Fitting a nanobody to a charged surface on a Bartonella protein

A surface rich in charged side chains poses a chemical problem: a binder must displace water from groups that are comfortable in it, and offer something in return. Our site, on a phage related protein from Bartonella bovis, mixes such groups with aromatic and aliphatic ones. Every structure and outcome here comes from a prediction model, and real binding may differ.

The target sequence, possibly one domain of the protein, is MSNVIPWIRFYLDDWASGTGGMTPEQRGIYIMLLICMYDKKSPVKEDFKTLARVCNCTEKKLATVVDYLIKNDKLVQTNEGLWNLRVEEELKEAAFIQEQEENYGN

The starting nanobody is QVQLVESGGGSAQPGGSLRLSCAVSGSISSSKVMGWFRQAPGKQRELVARIISGDGSTNYADSVKGRFTISRDNGWNTVYLQSNSLKPEDSAVYYCNVIQPARGSFDTEHYWGQGTQVTVSS

Predicted complex (target, then binder):
Amino acid sequence: MSNVIPWIRFYLDDWASGTGGMTPEQRGIYIMLLICMYDKKSPVKEDFKTLARVCNCTEKKLATVVDYLIKNDKLVQTNEGLWNLRVEEELKEAAFIQEQEENYGN
Amino acid sequence: QVQLVESGGGSAQPGGSLRLSCAVSGSISSSKVMGWFRQAPGKQRELVARIISGDGSTNYADSVKGRFTISRDNGWNTVYLQSNSLKPEDSAVYYCNVIQPARGSFDTEHYWGQGTQVTVSS
């Protein structure tokens, strides 16, 4: 996402419905992991020591929440680490929008 | 809507092989997980194998590692399960599953086939 403002689209109803069954701690860890994936533009390695610091929680709490997120299909495990299918779609859409802006002279 | 049609189930002898297929049609995302689950009588449905779009990462249940192989066609419209070295414990109804992002949501859509019976006689 070169040359774009460092932000993502945030759809209010989507977030509310998709996280409606989560505690505030689960939501907070979830959004921080999504941010890591958006920033890296690729899966994040399951280095729970590092990720716990990023998410501002203990490794035990992170492991519990990650297990919850995987079981509820909010995260998927890949060969490269933790991933999210919505992040993948949003990154593809962002690339498409950037291509259109370049084709139409911005 | 996504439709899933399984085929390839049936009976096998111990040590035999079966190849399951699942044809996927409808409003399919290019960002998805395709997989196989199974359920034996009186047991909970369990993951057998899955394959993730993109890099093609796979995950297998420990009970099938080295015997079963999940694969797909180039278009990601069909997922296969090559089931080798079959055991009586592999007898179950096998379900095809697709998980993809719900449009306009941070949630996922879950689609299931009707299931295909695999029976391994002793």

Numbering runs sequentially along each chain, without an antibody scheme, and substitutions are always in the binder. At the start, the binder's CDR1 loop hydrogen bonds to target Glu88 and Lys92, CDR2 lies against target Val76, Thr78 and Asn79, and CDR3 reaches target Asp14, Trp15, Leu34, Asp73, Lys74, Leu85 and Arg86.

We begin with S31K, which is expected to decrease binding relative to the starting design. Binder Ser31, in CDR1, hydrogen bonds to target Glu88 and Lys92. With lysine, the model cannot place the binder reliably. A long positive side chain might suit the glutamate, but it may also crowd the site and repel the target's lysine.

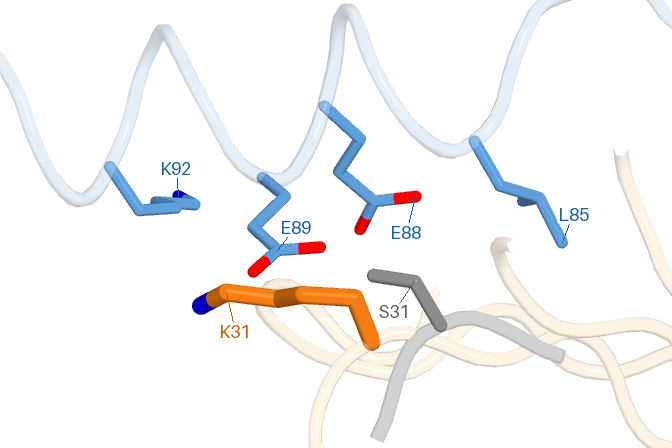
S31K near target Glu88 and Lys92, with the old side chain gray, the new one orange and target residues blue. In every panel, a dashed line is a polar contact in that particular model; some don't hold up in repeat predictions, and the text doesn't count them.

Next, V33I with S57K makes the predicted interaction weaker than the starting design's. Binder Val33 rests against target Leu85, while Ser57, in CDR2, touches target Thr78 and hydrogen bonds to Asn79. The variant has no trustworthy placement, and we cannot divide the blame between the substitutions.

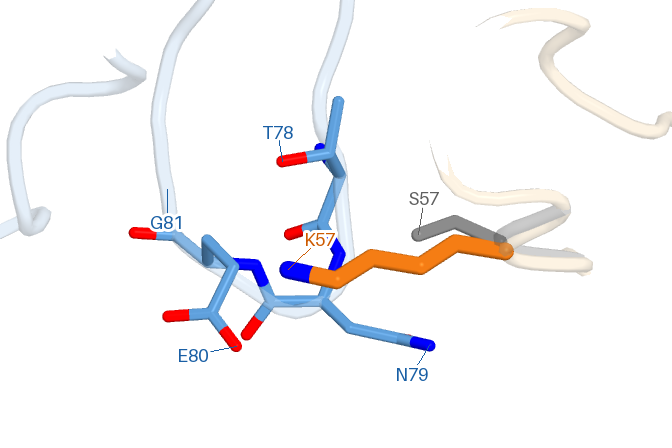
S57K near target Thr78, Asn79 and Glu80, with the variant laid onto the earlier design's pose.

The binder carrying S57M is predicted to underperform the starting design. Its position on the target is again uncertain. Methionine lacks the hydroxyl that serine offers target Asn79, which may matter while CDR2 has little else to hold it.

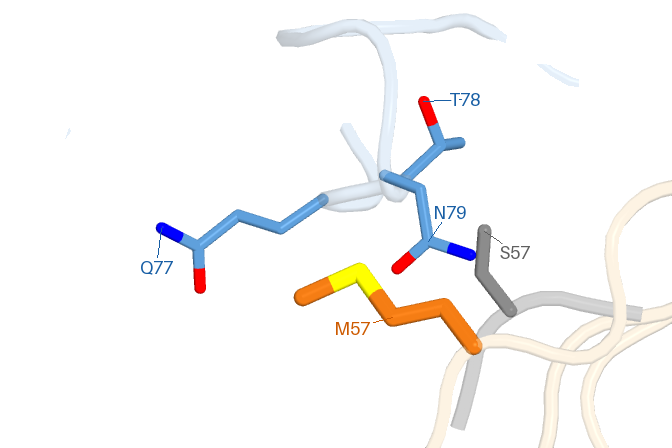
S57M beside target Gln77, Thr78 and Asn79.

With S105Y, binding is expected to increase. Binder Ser105, in CDR3, meets target Asp14 and Arg86 through its backbone alone. Tyrosine keeps those hydrogen bonds, lays its ring against target Tyr11, Asp14, Arg86 and Glu90, and hydrogen bonds to Tyr38. Nearby, binder Ala102 gains a backbone bond to target Arg86, and Phe106 reaches target Phe10 and Lys74. A broad ring with a polar tip seems to fill unused space, and this becomes the best design so far.

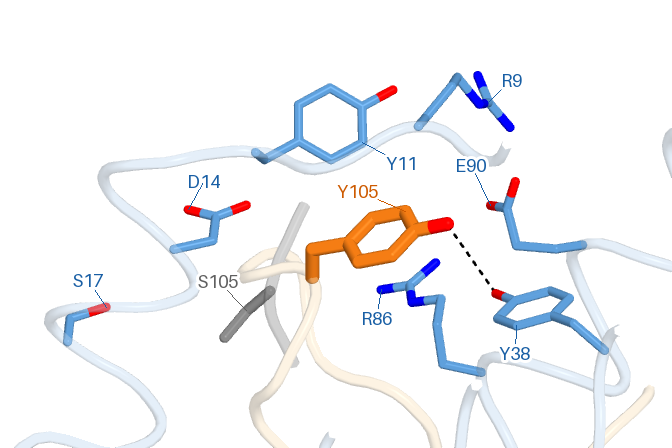
S105Y among target Tyr11, Asp14, Tyr38, Arg86 and Glu90.

On this new background, S31K makes the predicted interaction much weaker. Serine's hydrogen bonds to target Glu88 and Lys92, and its contact with Leu85, again give way to an unresolved complex. The tyrosine in CDR3 does not make up for it.

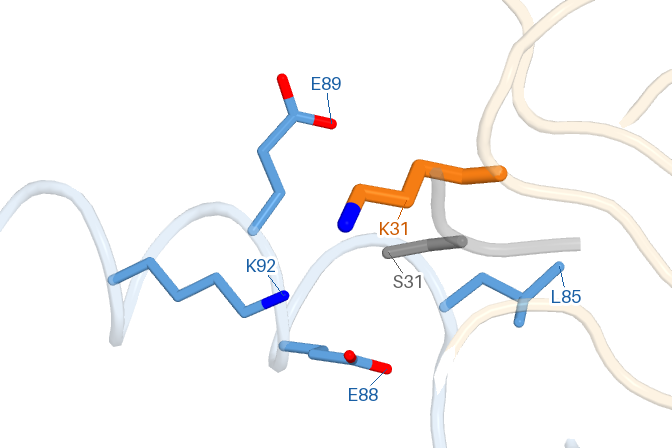
S31K beside target Leu85, Glu88, Glu89 and Lys92.

The binder carrying S57K is predicted to fall far short of the best design so far. No dependable arrangement emerges. As with methionine, we may infer that CDR2, as it stands, relies on serine's hydrogen bonding to target Asn79.

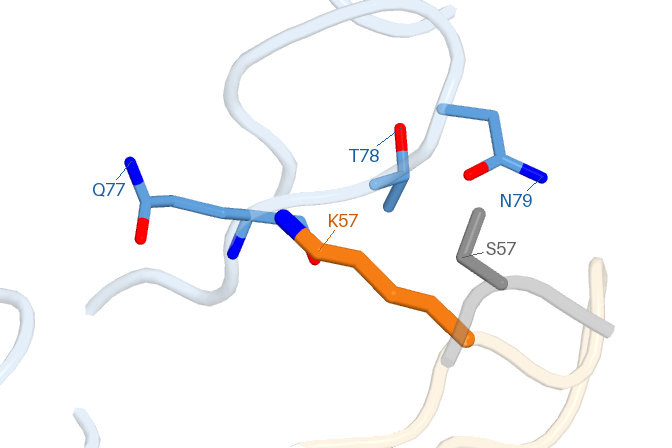
S57K beside target Gln77, Thr78 and Asn79.

Once F106R is made, binding is expected to drop sharply. Binder Phe106, in CDR3, nestles among target Phe10, Asp14, Trp15 and Leu34, and with arginine the model finds no convincing complex. Putting a charge among these mostly nonpolar neighbours is probably costly, despite the aspartate.

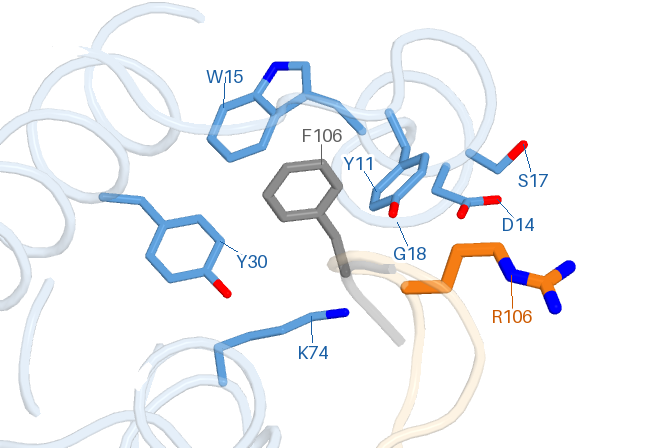
F106R near target Asp14, Trp15, Tyr30 and Lys74.

Relative to the best design so far, G54Y with S57K makes the predicted interaction stronger. Binder Gly54, in CDR2, only grazes target Glu88, whereas tyrosine covers target Pro43, Thr78, Glu80 and Trp83 and hydrogen bonds to Glu80. Lys57 gives up serine's hydrogen bonds and lies along target Gln77, Thr78 and Asn79, while binder Asp55 now bonds to the Asn79 backbone. Binder Tyr105 loses its bonds to target Tyr38 and Arg86. Since S57K alone fared badly on the same background, the tyrosine makes the difference, perhaps by anchoring the loop anew. We carry both substitutions forward.

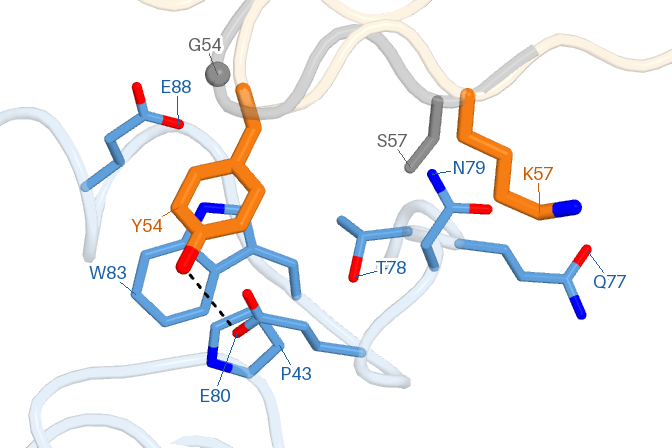
G54Y and S57K with target Pro43, Gln77, Thr78, Asn79, Glu80 and Trp83.

The binder carrying I52V and D55H is predicted to do far worse than the best design so far. In CDR2, Ile52 touches target Val76, and Asp55 hydrogen bonds to both the side chain and backbone of target Asn79. The variant cannot be placed with any certainty. A shorter nonpolar side chain or the loss of the aspartate could each be responsible.

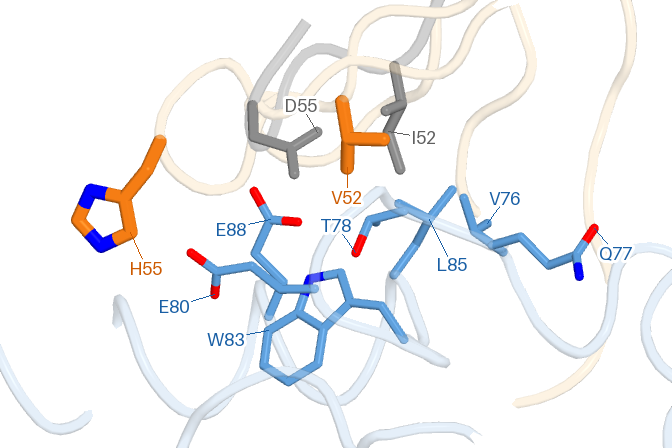
I52V and D55H near target Val76, Thr78, Glu80 and Trp83.

With S30R and P101D, binding is expected to decrease. In CDR1, binder Ser30's hydrogen bond to target Lys92 becomes a close approach between positive charges. In CDR3, Asp101 forms a salt bridge with target Arg86 but loses proline's contact with Leu85, and binder Tyr105 loses a hydrogen bond it has by now made to target Glu90. The salt bridge is not enough, though either substitution could be at fault.

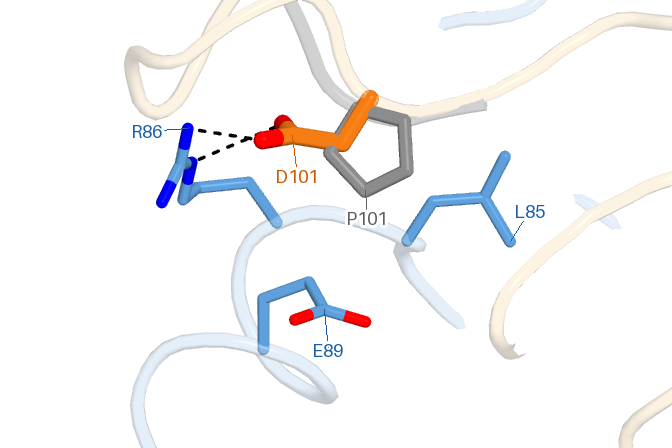
P101D beside target Leu85, Arg86 and Glu89.

P101R makes the predicted interaction weaker. Arginine still touches target Arg86, but sets like charge against it and leaves Leu85. Binder Ala102's backbone bond to that arginine disappears, as do hydrogen bonds from binder Ser31 to target Glu89 and from Tyr105 to target Glu90. Repulsion may contribute, and so may losing a proline that restricts the loop's shape.

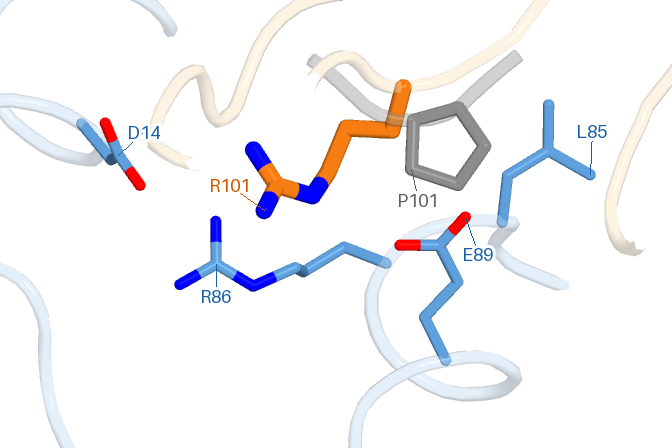
P101R near target Asp14, Leu85, Arg86 and Glu89.

The binder carrying F106H is predicted to roughly match the best design so far. Histidine gives up phenylalanine's snug fit against target Phe10, Asp14, Trp15 and Leu34, and merely brushes Asp14 and Arg86. The contacts do not explain why so little changes. We keep phenylalanine.

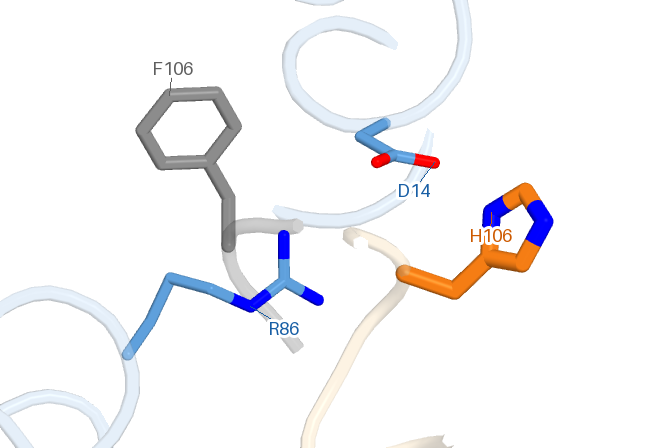
F106H near target Asp14 and Arg86, with the old binder laid onto the new pose.

Once I99L is introduced, binding is expected to increase. Binder Ile99, in CDR3, now hardly reaches target Asp73 and Leu85, while leucine settles against both. It has the same size but branches farther from the backbone, which seems to suit the gap. Binder Phe106 gains a backbone bond to target Tyr30, and Thr108 bonds to the backbone of target Asp73, although a salt bridge from binder Arg50 to that aspartate is among the losses. Leucine joins the best design so far.

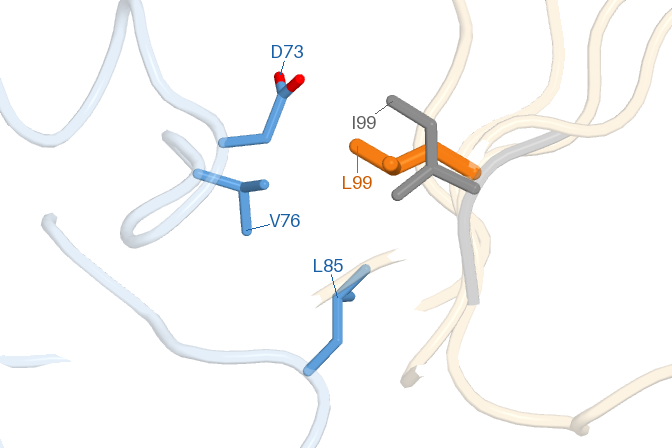
I99L with target Asp73, Val76 and Leu85.

F106M makes the predicted interaction weaker. Methionine touches target Phe10 and Tyr11 but leaves Asp14, Trp15 and Leu34, and the backbone bonds to target Tyr30 and Lys74 go. Binder Tyr105 also loses its hold on target Tyr11, Arg86 and Glu90. Given the histidine result, a flat ring may support this loop better than a flexible chain does.

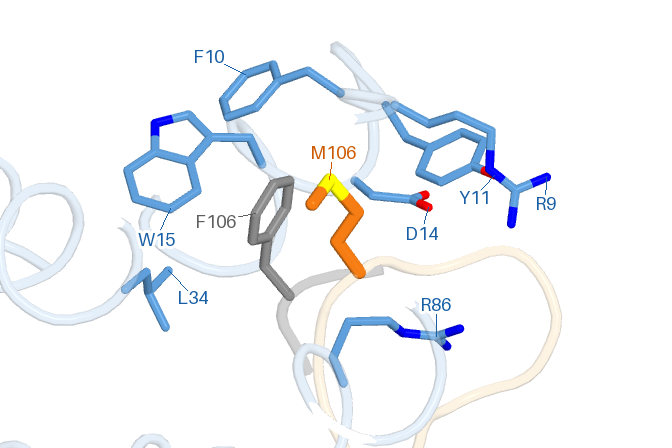
F106M among target Phe10, Tyr11, Asp14, Trp15 and Leu34.

The binder carrying Y105L is predicted to underperform the best design so far. Tyrosine spans target Tyr11, Asp14, Arg86 and Glu90, with hydrogen bonds to Asp14 and Glu90. Leucine retains only a nonpolar contact with Glu90, and neighbouring binder Phe106 slips from target Asp14 and Lys74. Nonpolar bulk alone apparently cannot replace the ring and hydroxyl.

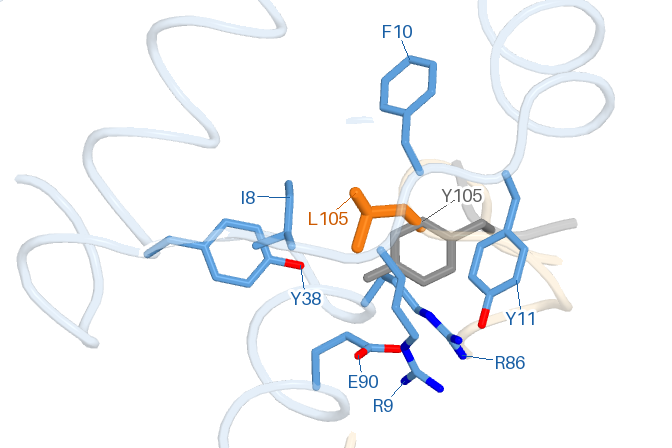
Y105L near target Tyr11, Tyr38, Arg86 and Glu90.

With Y54S, binding is expected to fall. Serine keeps a hydroxyl but only skims target Thr78, Trp83 and Glu88, losing tyrosine's contact with Pro43 and its hydrogen bond to Glu80. Like glycine before it, serine seems too small to cover this patch.

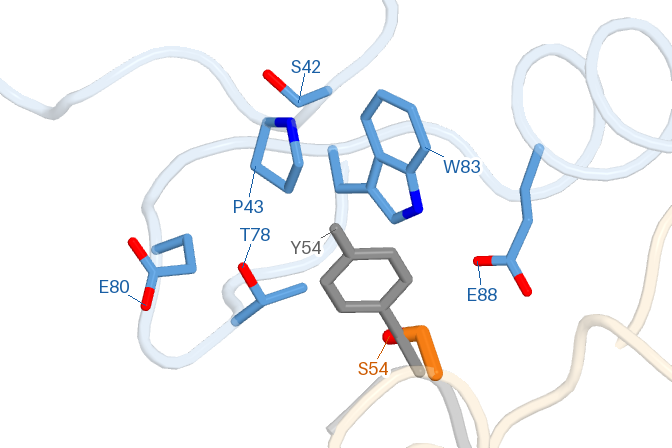
Y54S near target Pro43, Thr78, Glu80 and Trp83.

Together, P101Y and A102P make the predicted interaction much weaker. Tyr101 keeps contact with target Leu85 and Arg86 and adds hydrogen bonds to the backbone of Asp73 and Lys74, while Pro102 preserves alanine's backbone bond to target Arg86. However, binder Leu99 leaves target Leu85, and Tyr105 loses contact with target Asp14 and its bond to Glu90. Shifting the proline and adding bulk may distort CDR3, though we cannot separate the effects.

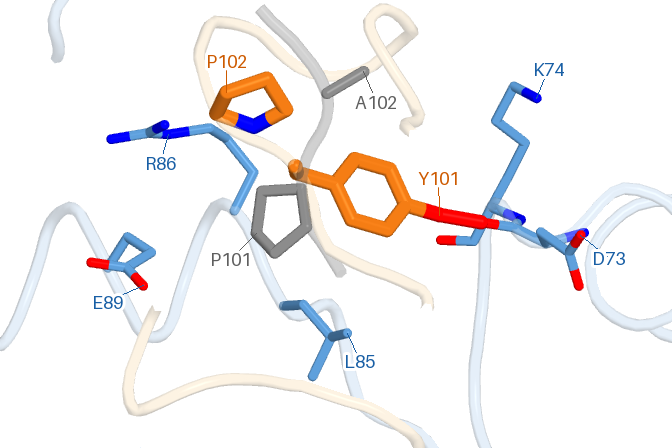
P101Y and A102P with target Asp73, Lys74, Leu85 and Arg86.

The binder carrying S31N is predicted to bind less well than the best design so far. Asparagine trades serine's hydrogen bond with target Glu88 for one with Lys92, and touches Glu88 and Glu89. Farther off, binder Leu99 loses target Leu85, and the bonds from binder Tyr105 to target Glu90 and from Phe106 to target Tyr30 vanish. Even a modestly larger side chain may nudge the binder out of position.

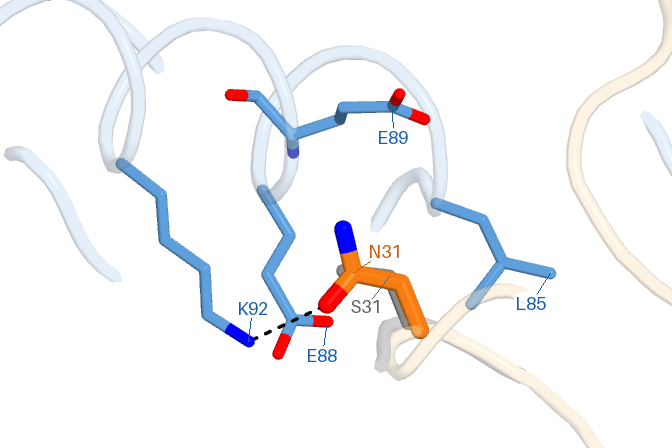
S31N beside target Glu88, Glu89 and Lys92.

Once L99I and P101Y are combined, binding is expected to decrease. Isoleucine again makes only glancing contact with target Asp73 and Leu85. Tyr101 meets the same target residues as proline, Leu85, Arg86 and Glu89, but backbone bonds from binder Ala102 to target Arg86 and from Phe106 to target Tyr30 are lost. Undoing the leucine plausibly costs something, so the tyrosine's share remains unclear.

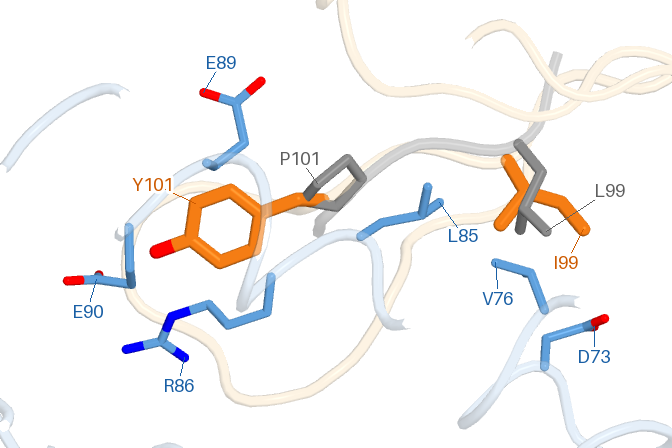
L99I and P101Y near target Asp73, Leu85, Arg86 and Glu89.

The best design overall carries G54Y, S57K, I99L and S105Y. It is predicted to bind far better than the start, and the model is confident of its interface.

Its sequence is QVQLVESGGGSAQPGGSLRLSCAVSGSISSSKVMGWFRQAPGKQRELVARIISYDGKTNYADSVKGRFTISRDNGWNTVYLQSNSLKPEDSAVYYCNVLQPARGYFDTEHYWGQGTQVTVSS

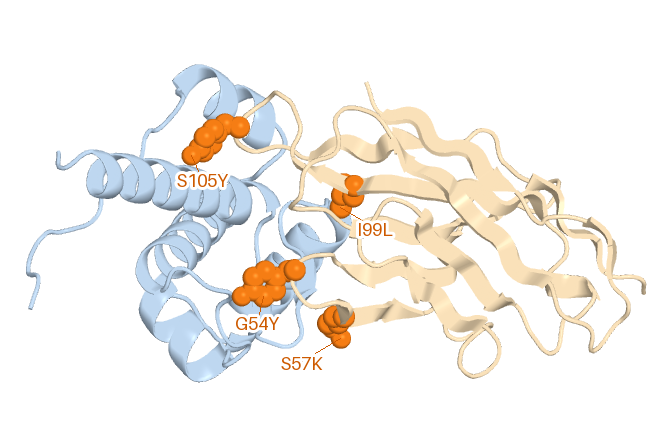
The final complex, with the target pale blue, the binder pale orange and side chains that differ from the start as orange spheres.

So what does this target want? The predictions favor tyrosines that combine broad contact with a hydrogen bond: binder Tyr54 over target Pro43, Glu80 and Trp83, and binder Tyr105 across target Tyr11, Arg86 and Glu90. They favor leucine at binder position 99, against target Asp73 and Leu85, and a ring at 106, where phenylalanine meets target Phe10, Trp15 and Leu34 and histidine does about as well. Small serine suits binder position 31, beside target Glu88. Binder Ser30, Ile52, Asp55 and Pro101 seem worth keeping, though the evidence for the first three comes only from paired substitutions.

The predictions disfavor larger side chains at binder position 31, arginine or methionine at 106, and positive charge facing target Arg86 or, less certainly, Lys92. Lysine at binder position 57 is favored only in the company of Tyr54. On this charged surface, the modelled gains come with neutral side chains that fit well, and an added salt bridge or hydrogen bond is no guarantee of improvement.